Researcher: I'd like to start with the surface of the target that the binder covers. The target is the regulatory protein RecX from Micrococcales, perhaps only one domain of it, and the binder is a nanobody. What does the starting design rest on?
Target sequence: MTEGTDDRLAPVTYLFGAASGPDERAVRASVPRSSVEAAGAARTDARASDSGVPVGAAAADVAPEWNDAWGSDVEIAVADLDVERISMKALGRRPLSRRELERVLRDQGVDDDAIVRESERLVRVGLLDDEALAQTLVGTLQERKGLGRSAIAAELARRMLAPSAIEYALELIDTGDELARAREVGRKRAAQLSSLDRDTAVRRLSGYLARRGYSGSTVRSVVDQLLPARGAGTAVRFR
Starting nanobody: EVQLVESGGGLVQAGGSLRLSCVASGINLENRANAWYRQPPGNERDWVATIYDGLIIYADSVKGRFTVSRDNAKNTLYLQMNSLEPEDTATYYCWDNENDIWGQGTLVTVSS

The predicted pose of the binder on its target:
Amino acid sequence: MTEGTDDRLAPVTYLFGAASGPDERAVRASVPRSSVEAAGAARTDARASDSGVPVGAAAADVAPEWNDAWGSDVEIAVADLDVERISMKALGRRPLSRRELERVLRDQGVDDDAIVRESERLVRVGLLDDEALAQTLVGTLQERKGLGRSAIAAELARRMLAPSAIEYALELIDTGDELARAREVGRKRAAQLSSLDRDTAVRRLSGYLARRGYSGSTVRSVVDQLLPARGAGTAVRFR
Amino acid sequence: EVQLVESGGGLVQAGGSLRLSCVASGINLENRANAWYRQPPGNERDWVATIYDGLIIYADSVKGRFTVSRDNAKNTLYLQMNSLEPEDTATYYCWDNENDIWGQGTLVTVSS
Repeated sequence: MTEGTDDRLAPVTYLFGAASGPDERAVRASVPRSSVEAAGAARTDARASDSGVPVGAAAADVAPEWNDAWGSDVEIAVADLDVERISMKALGRRPLSRRELERVLRDQGVDDDAIVRESERLVRVGLLDDEALAQTLVGTLQERKGLGRSAIAAELARRMLAPSAIEYALELIDTGDELARAREVGRKRAAQLSSLDRDTAVRRLSGYLARRGYSGSTVRSVVDQLLPARGAGTAVRFR
Repeated sequence: EVQLVESGGGLVQAGGSLRLSCVASGINLENRANAWYRQPPGNERDWVATIYDGLIIYADSVKGRFTVSRDNAKNTLYLQMNSLEPEDTATYYCWDNENDIWGQGTLVTVSS
């Protein structure tokens, strides 16, 4: 996503909660395909395995016939396969934070104990990793959306990444790289403001960079460099 | 039904303070990602602050002057605004991330 494609951080794009266009949110929102071939497959598997192993130890607690010595463990394993298919489908669409994944499972009616088991399994095998996802998103948000530190932090929180993962990823941002990014983003925007008087261009550029999450000192530095006072040296020409 | 209702806006002199409230119904705000935004007259909506679990993040223009807090017993999000400046004049909205729901907004006017 280029910053020129999505220059609205809050107003129009707030319906989708991101600075990018509506496609990300709309894609997730449009997922409610009916029902659920994965769930159907899991039901089929569960029925096929039920018939083999009866457990009638306490005669009074006899399940309908095939109750096996592993009944409880088999039911948990079959239920977990159903949950695993839901989680893998969600993760196949895009990387998720742990809380986003748990929300998906809860929305599908998965009970809390199964949600915990599945999310812990996914963390253990590396398919959920909030620290890795936060670091990847920092790079993407800087490169594709030209965002500064505070807007990046807000977006990572929107993705419900663990707070410790957010803090760590933000600490890795190089101040020099952030300033260079702000200058690049500012230069492209300043070119669009060349028909304005300088005072108006300064105000518009400053607001633009601030809304993208750059600090006040970074904004002042970049604006002073790109829109110097008349007679201070060579600069972008304004009309 | 999920609903957010802001209140506490009004007219205040520069240097003054105001506290905004956002009362939620239909959801429990505890540990959720919520935010304050503002829309100055004739301008786009600007992000102000986010609260997510124990993490609080502010836009640089309001750091040190604004404080977000949450009262879970009242299911209410607050924005304490101190040292108000005329450029803080805007309609302020609260937002709930998980439902993508906005309140109707409360107008804050800061006179010089």

Modeller: Mostly a helical surface, greasy in the middle and ringed with arginines. The binder's Tyr52, Leu55 and Ile57, all in CDR2, cover the target's Ala153, Ala157, Met160, Leu161, Pro163 and Ile166. Around them lie the target's Arg99, Arg158 and Arg211. In CDR3, the binder's Trp95 and Asn97 meet Arg158. Numbering runs sequentially along each chain, not by an antibody scheme. The structures and every effect on binding described here come from a prediction model, not from a laboratory measurement.

Researcher: Take Trp95Ser first, in CDR3. What does it do to the starting design, our first baseline?

Modeller: It is predicted to bind about as tightly, so the baseline stays. Trp95 lies against the target's Arg158, while Ser95 has no lasting contact. The pose shifts, and the binder's Asp53 gains a salt bridge with the target's Arg99, which may offset the lost tryptophan contact.

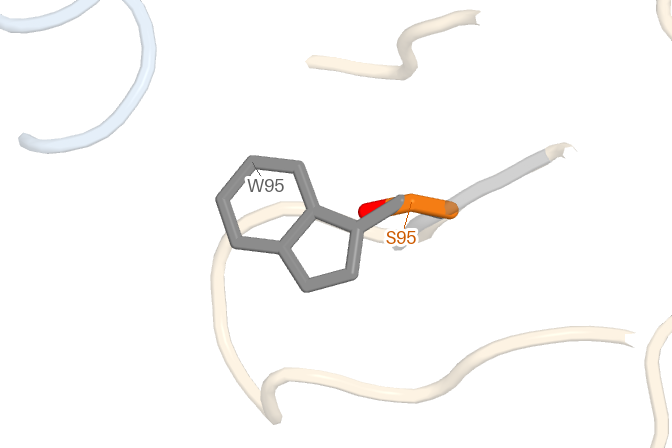
Trp95Ser, with the old binder laid onto the new pose and no target residue close enough to draw; the old side chain is gray, the new one orange, and target residues, where drawn, are blue. Each close-up shows one of several predicted models, with close polar atoms joined by dashes; the discussion ignores those that don't recur across predictions.

Researcher: Next is Arg32Asp, in CDR1. How does that variant compare?

Modeller: It is predicted to bind more tightly, and becomes the baseline. Arg32 has no lasting contact, and Asp32 only grazes the target's Arg99. Elsewhere, the binder's Glu98 moves from the target's Met160 to its Arg103. Swapping a positive charge for a negative one probably suits a surface this rich in arginine.

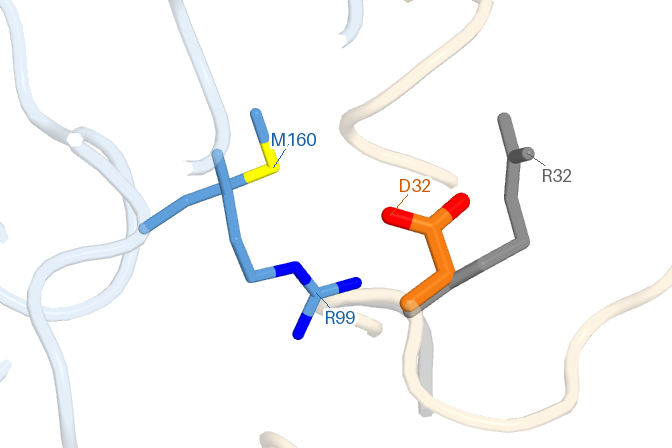
Arg32Asp, with the old binder laid onto the new pose, near the target's Arg99 and Met160.

Researcher: What about Ile57Met, in CDR2?

Modeller: This variant is predicted to bind much more weakly, so the baseline is unchanged. Ile57 sits against the target's Ala153, and Met57 still does, though the pose shifts. The listed contacts don't explain so large a loss.

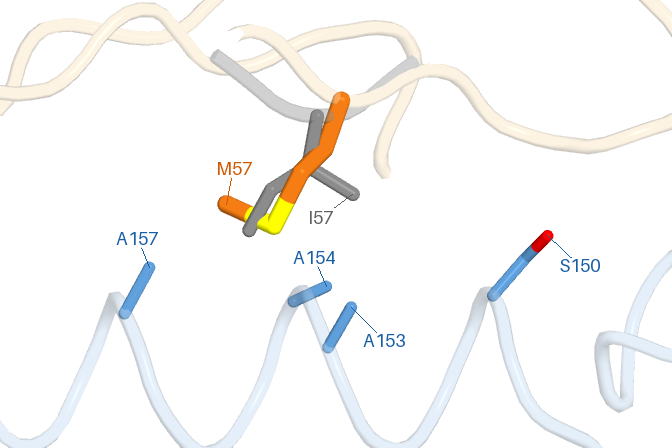
Ile57Met beside the target's Ser150, Ala153, Ala154 and Ala157.

Researcher: And Ile57Lys, at the same position?

Modeller: Again, much weaker binding is predicted, and the baseline holds. The model gives no pose reliable enough to say where Lys57 goes. What is at stake is the isoleucine's contact with the target's Ala153, and a charged side chain is likely a poor match for that nonpolar spot.

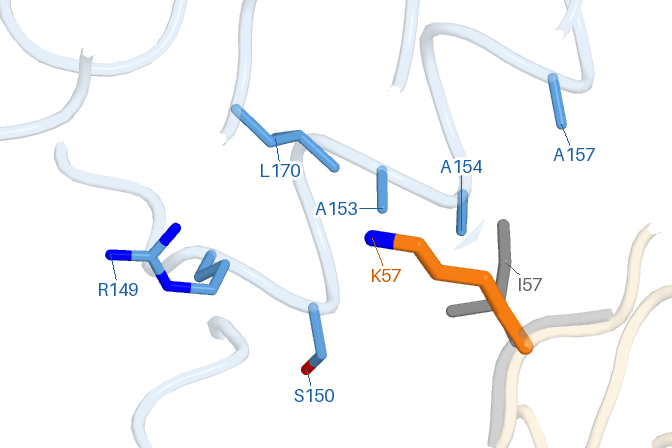
Ile57Lys, laid onto the earlier design's pose, near the target's Arg149, Ser150, Ala153, Ala154, Ala157 and Leu170.

Researcher: Back to CDR1, with Ala33Leu. What happens?

Modeller: The variant is predicted to bind much more weakly and is not carried forward. Ala33 makes only marginal contact with the target's Ala157, and with leucine the model no longer settles on a trustworthy pose. Leucine may simply be too bulky here.

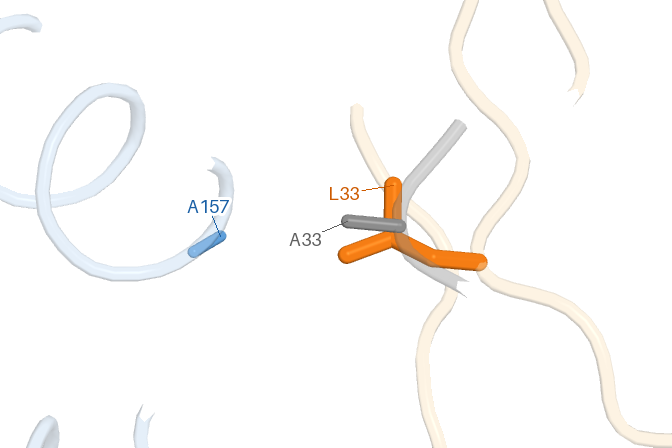
Ala33Leu beside the target's Ala157.

Researcher: Then Ala33Val, a smaller step in size?

Modeller: That one is predicted to bind more tightly, and it replaces the baseline. Val33 rests against the target's Ala157 and Arg158, where alanine had only the marginal touch, and the pose shifts. Valine probably adds useful nonpolar contact while staying smaller than leucine.

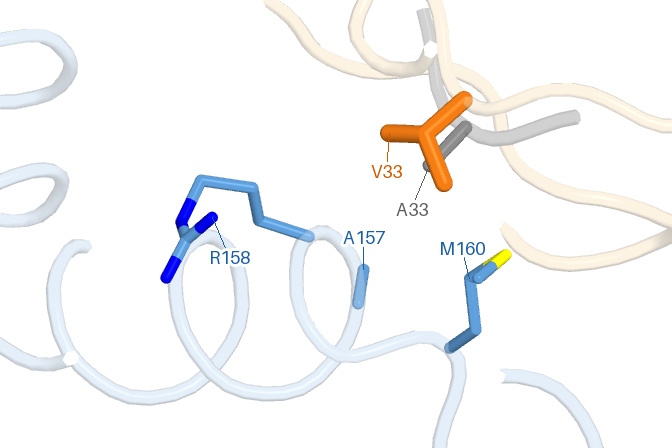
Ala33Val near the target's Ala157, Arg158 and Met160.

Researcher: Now CDR3 again: Asn97Ser on the new baseline.

Modeller: Binding is predicted to be much weaker, so the baseline stays. The side chain of Asn97 hydrogen-bonds to the backbone of the target's Arg158. Ser97 loses that bond; its own backbone bonds to the target's Arg103 instead, and it touches Met160. As the pose shifts, the binder's Val33 also reaches Met160, but its Tyr52 loses a hydrogen bond to Arg99. The shorter serine is probably a poor substitute for asparagine's amide.

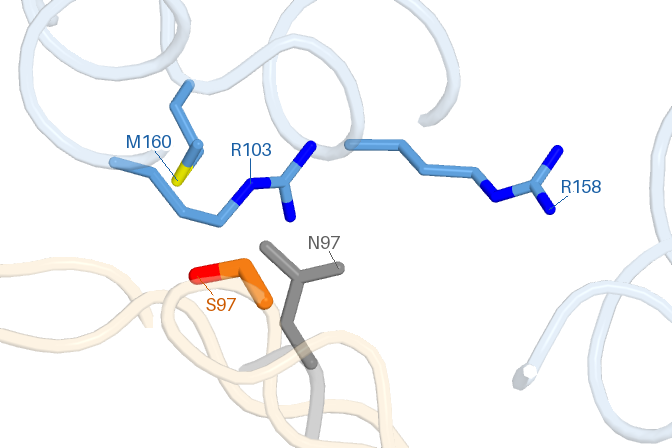
Asn97Ser near the target's Arg103, Arg158 and Met160.

Researcher: Would a side chain closer to asparagine in size do, as in Asn97Asp?

Modeller: It is also predicted to bind much more weakly, and the baseline remains. Asp97 forms salt bridges with the target's Arg28 and Arg158, but the hydrogen bond to Arg158's backbone is gone. In the shifted pose, the binder's Leu55 gains contact with Pro163, while the backbone of its Asn31 loses a hydrogen bond to Arg99. The new charge pairs apparently don't make up for what asparagine's neutral amide provided.

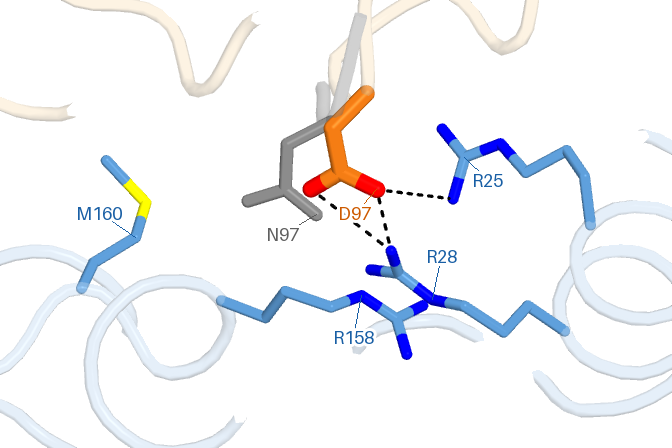
Asn97Asp near the target's Arg25, Arg28, Arg158 and Met160.

Researcher: What about two mutations together, Ile56Glu in CDR2 and Asn97Ser in CDR3?

Modeller: The pair is predicted to bind much more weakly, leaving the baseline in place. Residue 56 has no lasting contact before or after. Ser97 again lacks asparagine's bond to Arg158 and only brushes the target's Arg103, while the binder's Leu55 gains Pro163 in a shifted pose. Asn97Ser alone shows a similarly large loss, so it could account for this one, but the pair doesn't reveal what Ile56Glu does.

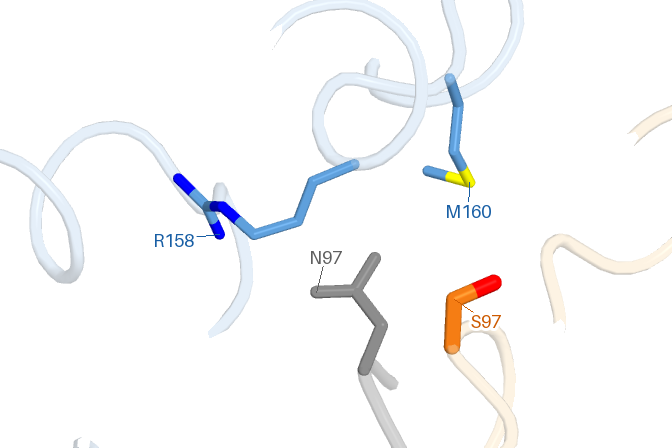
Asn97Ser, from the variant that also carries Ile56Glu, near the target's Arg158 and Met160.

Researcher: Asn31Thr, in CDR1?

Modeller: No real change in binding is predicted, and the baseline stands. The backbone at position 31 hydrogen-bonds to the target's Arg99 with either residue. The pose shifts and the binder's Tyr52 loses its packing against Arg99. Because the bond at 31 comes from the backbone, the side chain there probably matters less.

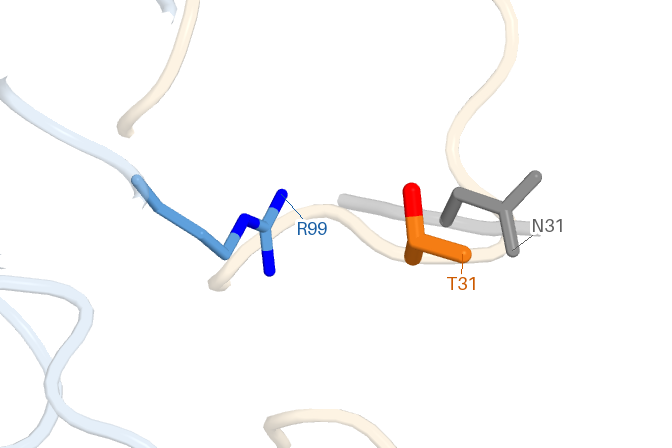
Asn31Thr beside the target's Arg99.

Researcher: Thr50Asp, in CDR2?

Modeller: Much weaker binding is predicted, so it is set aside. Thr50 lightly touches the target's Ala154 and Ala157. Asp50 instead forms a salt bridge with Arg158, and the binder's Tyr37 gains a hydrogen bond to the same arginine as the pose shifts. Placing a charge beside those alanines may cost more than the salt bridge returns.

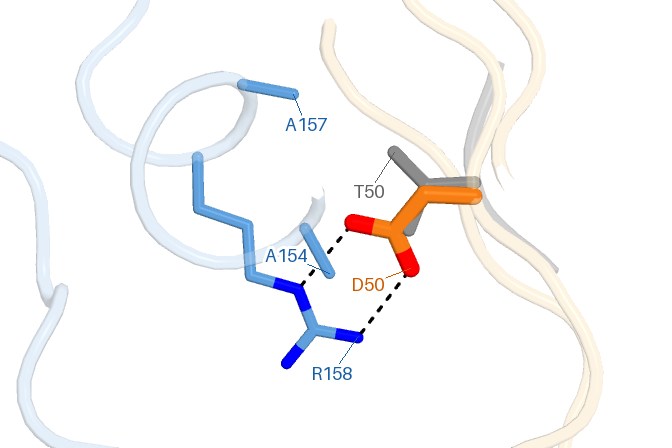
Thr50Asp near the target's Ala154, Ala157 and Arg158.

Researcher: Another pair: Ile56Glu in CDR2 with Asp100Asn in CDR3.

Modeller: Together they are predicted to bind more tightly, and this variant is the new baseline. Residue 56 still has no lasting contact. Asp100 only skims the target's Tyr14, whereas the side chain of Asn100 hydrogen-bonds to the backbone of Ala18 and rests against that residue. The pose shifts, bringing the binder's Trp95 onto Ala18 and its Leu55 onto Pro163. The visible new contacts favor Asn100 as a contributor, but the mutations aren't separated, so neither can claim the gain.

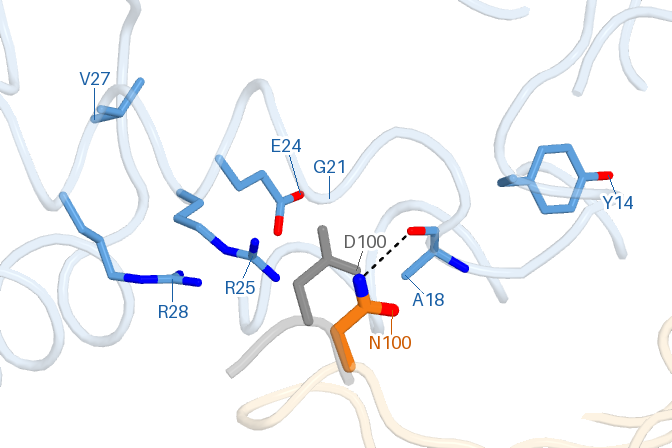
Asp100Asn, from the variant that also carries Ile56Glu, near the target's Tyr14, Ala18, Gly21, Glu24, Arg25, Val27 and Arg28.

Researcher: Tyr52Val, in the middle of CDR2?

Modeller: This is predicted to bind much more weakly, and the baseline is kept. Tyr52 lies across the target's Arg99, Ala157, Met160, Leu161 and Ile166, with hydrogen bonds to Arg99 and to the backbone of Met160 and Leu161. With valine, no dependable pose emerges. Valine has neither the aromatic ring nor the hydroxyl, so it can't replace that combination.

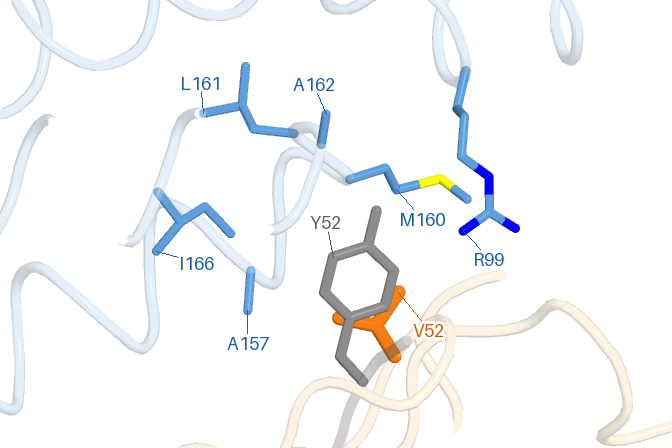
Tyr52Val near the target's Arg99, Ala157, Met160, Leu161, Ala162 and Ile166.

Researcher: Its neighbor next: Asp53Glu.

Modeller: Predicted binding stays about level, so the baseline does too. Both acids form a salt bridge with the target's Arg99 and touch Pro163. The pose shifts, and the binder loses Tyr52's packing on Arg99 and Trp95's contact with Ala18. Keeping the negative charge probably preserves most of what this position offers.

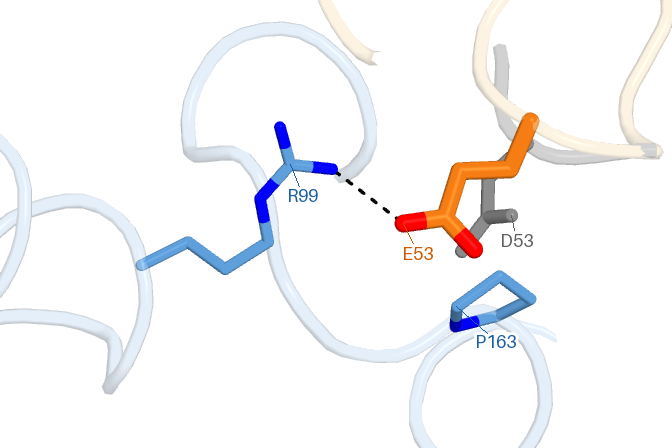
Asp53Glu near the target's Arg99 and Pro163.

Researcher: Asn99Glu, in CDR3?

Modeller: It is predicted to bind about as well as the baseline, which is retained. Neither side chain makes a lasting contact with the target, which fits the lack of effect.

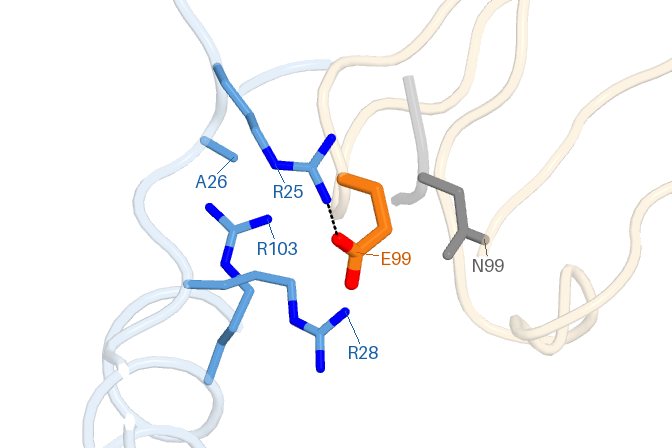
Asn99Glu near the target's Arg25, Ala26, Arg28 and Arg103.

Researcher: And Ile57Glu in CDR2 together with Glu98Asp in CDR3?

Modeller: That variant is predicted to bind much more weakly, so the baseline doesn't move. Ile57 covers the target's Ala153, and Glu98 forms a salt bridge with Arg103; the variant has no pose reliable enough to show what replaces them. Putting a charge on the nonpolar Ala153 spot is a likely problem, but the share due to Glu98Asp is unknown.

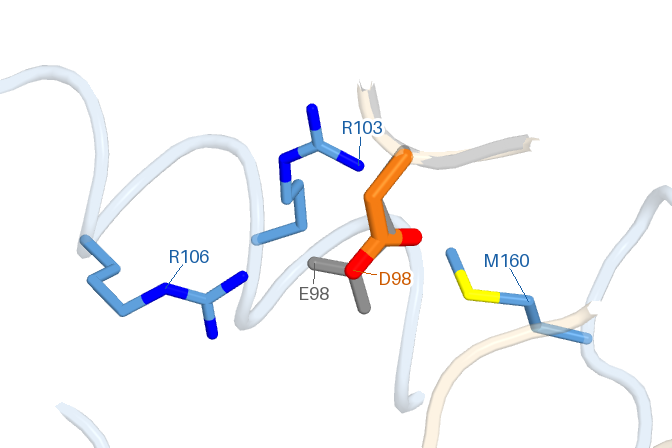
Glu98Asp, from the variant that also carries Ile57Glu, laid onto the earlier design's pose near the target's Arg103, Arg106 and Met160.

Researcher: Which design comes out best overall?

Modeller: The one carrying Arg32Asp, Ala33Val, Ile56Glu and Asp100Asn. It is predicted to bind far more tightly than the starting design, with a confidently modelled interface.
Final nanobody: EVQLVESGGGLVQAGGSLRLSCVASGINLENDVNAWYRQPPGNERDWVATIYDGLEIYADSVKGRFTVSRDNAKNTLYLQMNSLEPEDTATYYCWDNENNIWGQGTLVTVSS

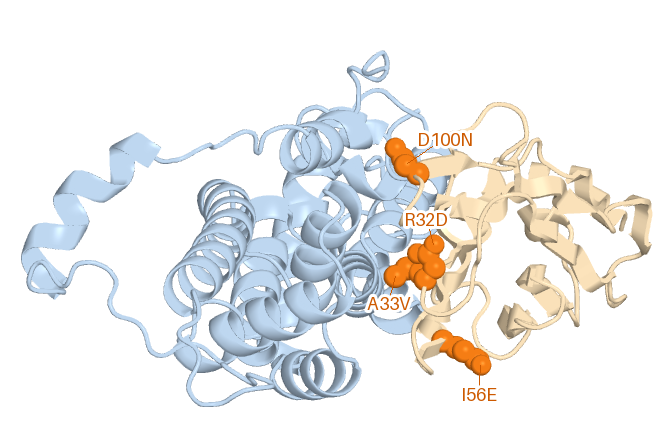
The whole final complex, with the target pale blue, the binder pale orange, and the side chains that differ from the start shown as orange spheres.

Researcher: So what does this target want from a binder?

Modeller: The predictions favor a snug, nonpolar center with polar and acidic groups around it. In CDR2, keep Tyr52 for its broad contact and hydrogen bonds, and Ile57 against Ala153: methionine and lysine both fare much worse there, as does glutamate in a pair. At position 33, valine is favored over alanine, but leucine is not.

In CDR3, keep asparagine at 97 to reach Arg158's backbone. Asparagine at 100 looks promising for Ala18, though it was only tried with Ile56Glu.

Acids suit some places facing the arginines: aspartate at 32 is favored, and either acid serves at 53. But a salt bridge alone is no guarantee, since aspartate at 50 or 97 gains one and is still predicted to bind much more weakly. Positions 31 and 99 tolerate the changes tried. Trp95 also tolerated serine, but only before its contact with Ala18 appeared, so that freedom may not carry over to the final design.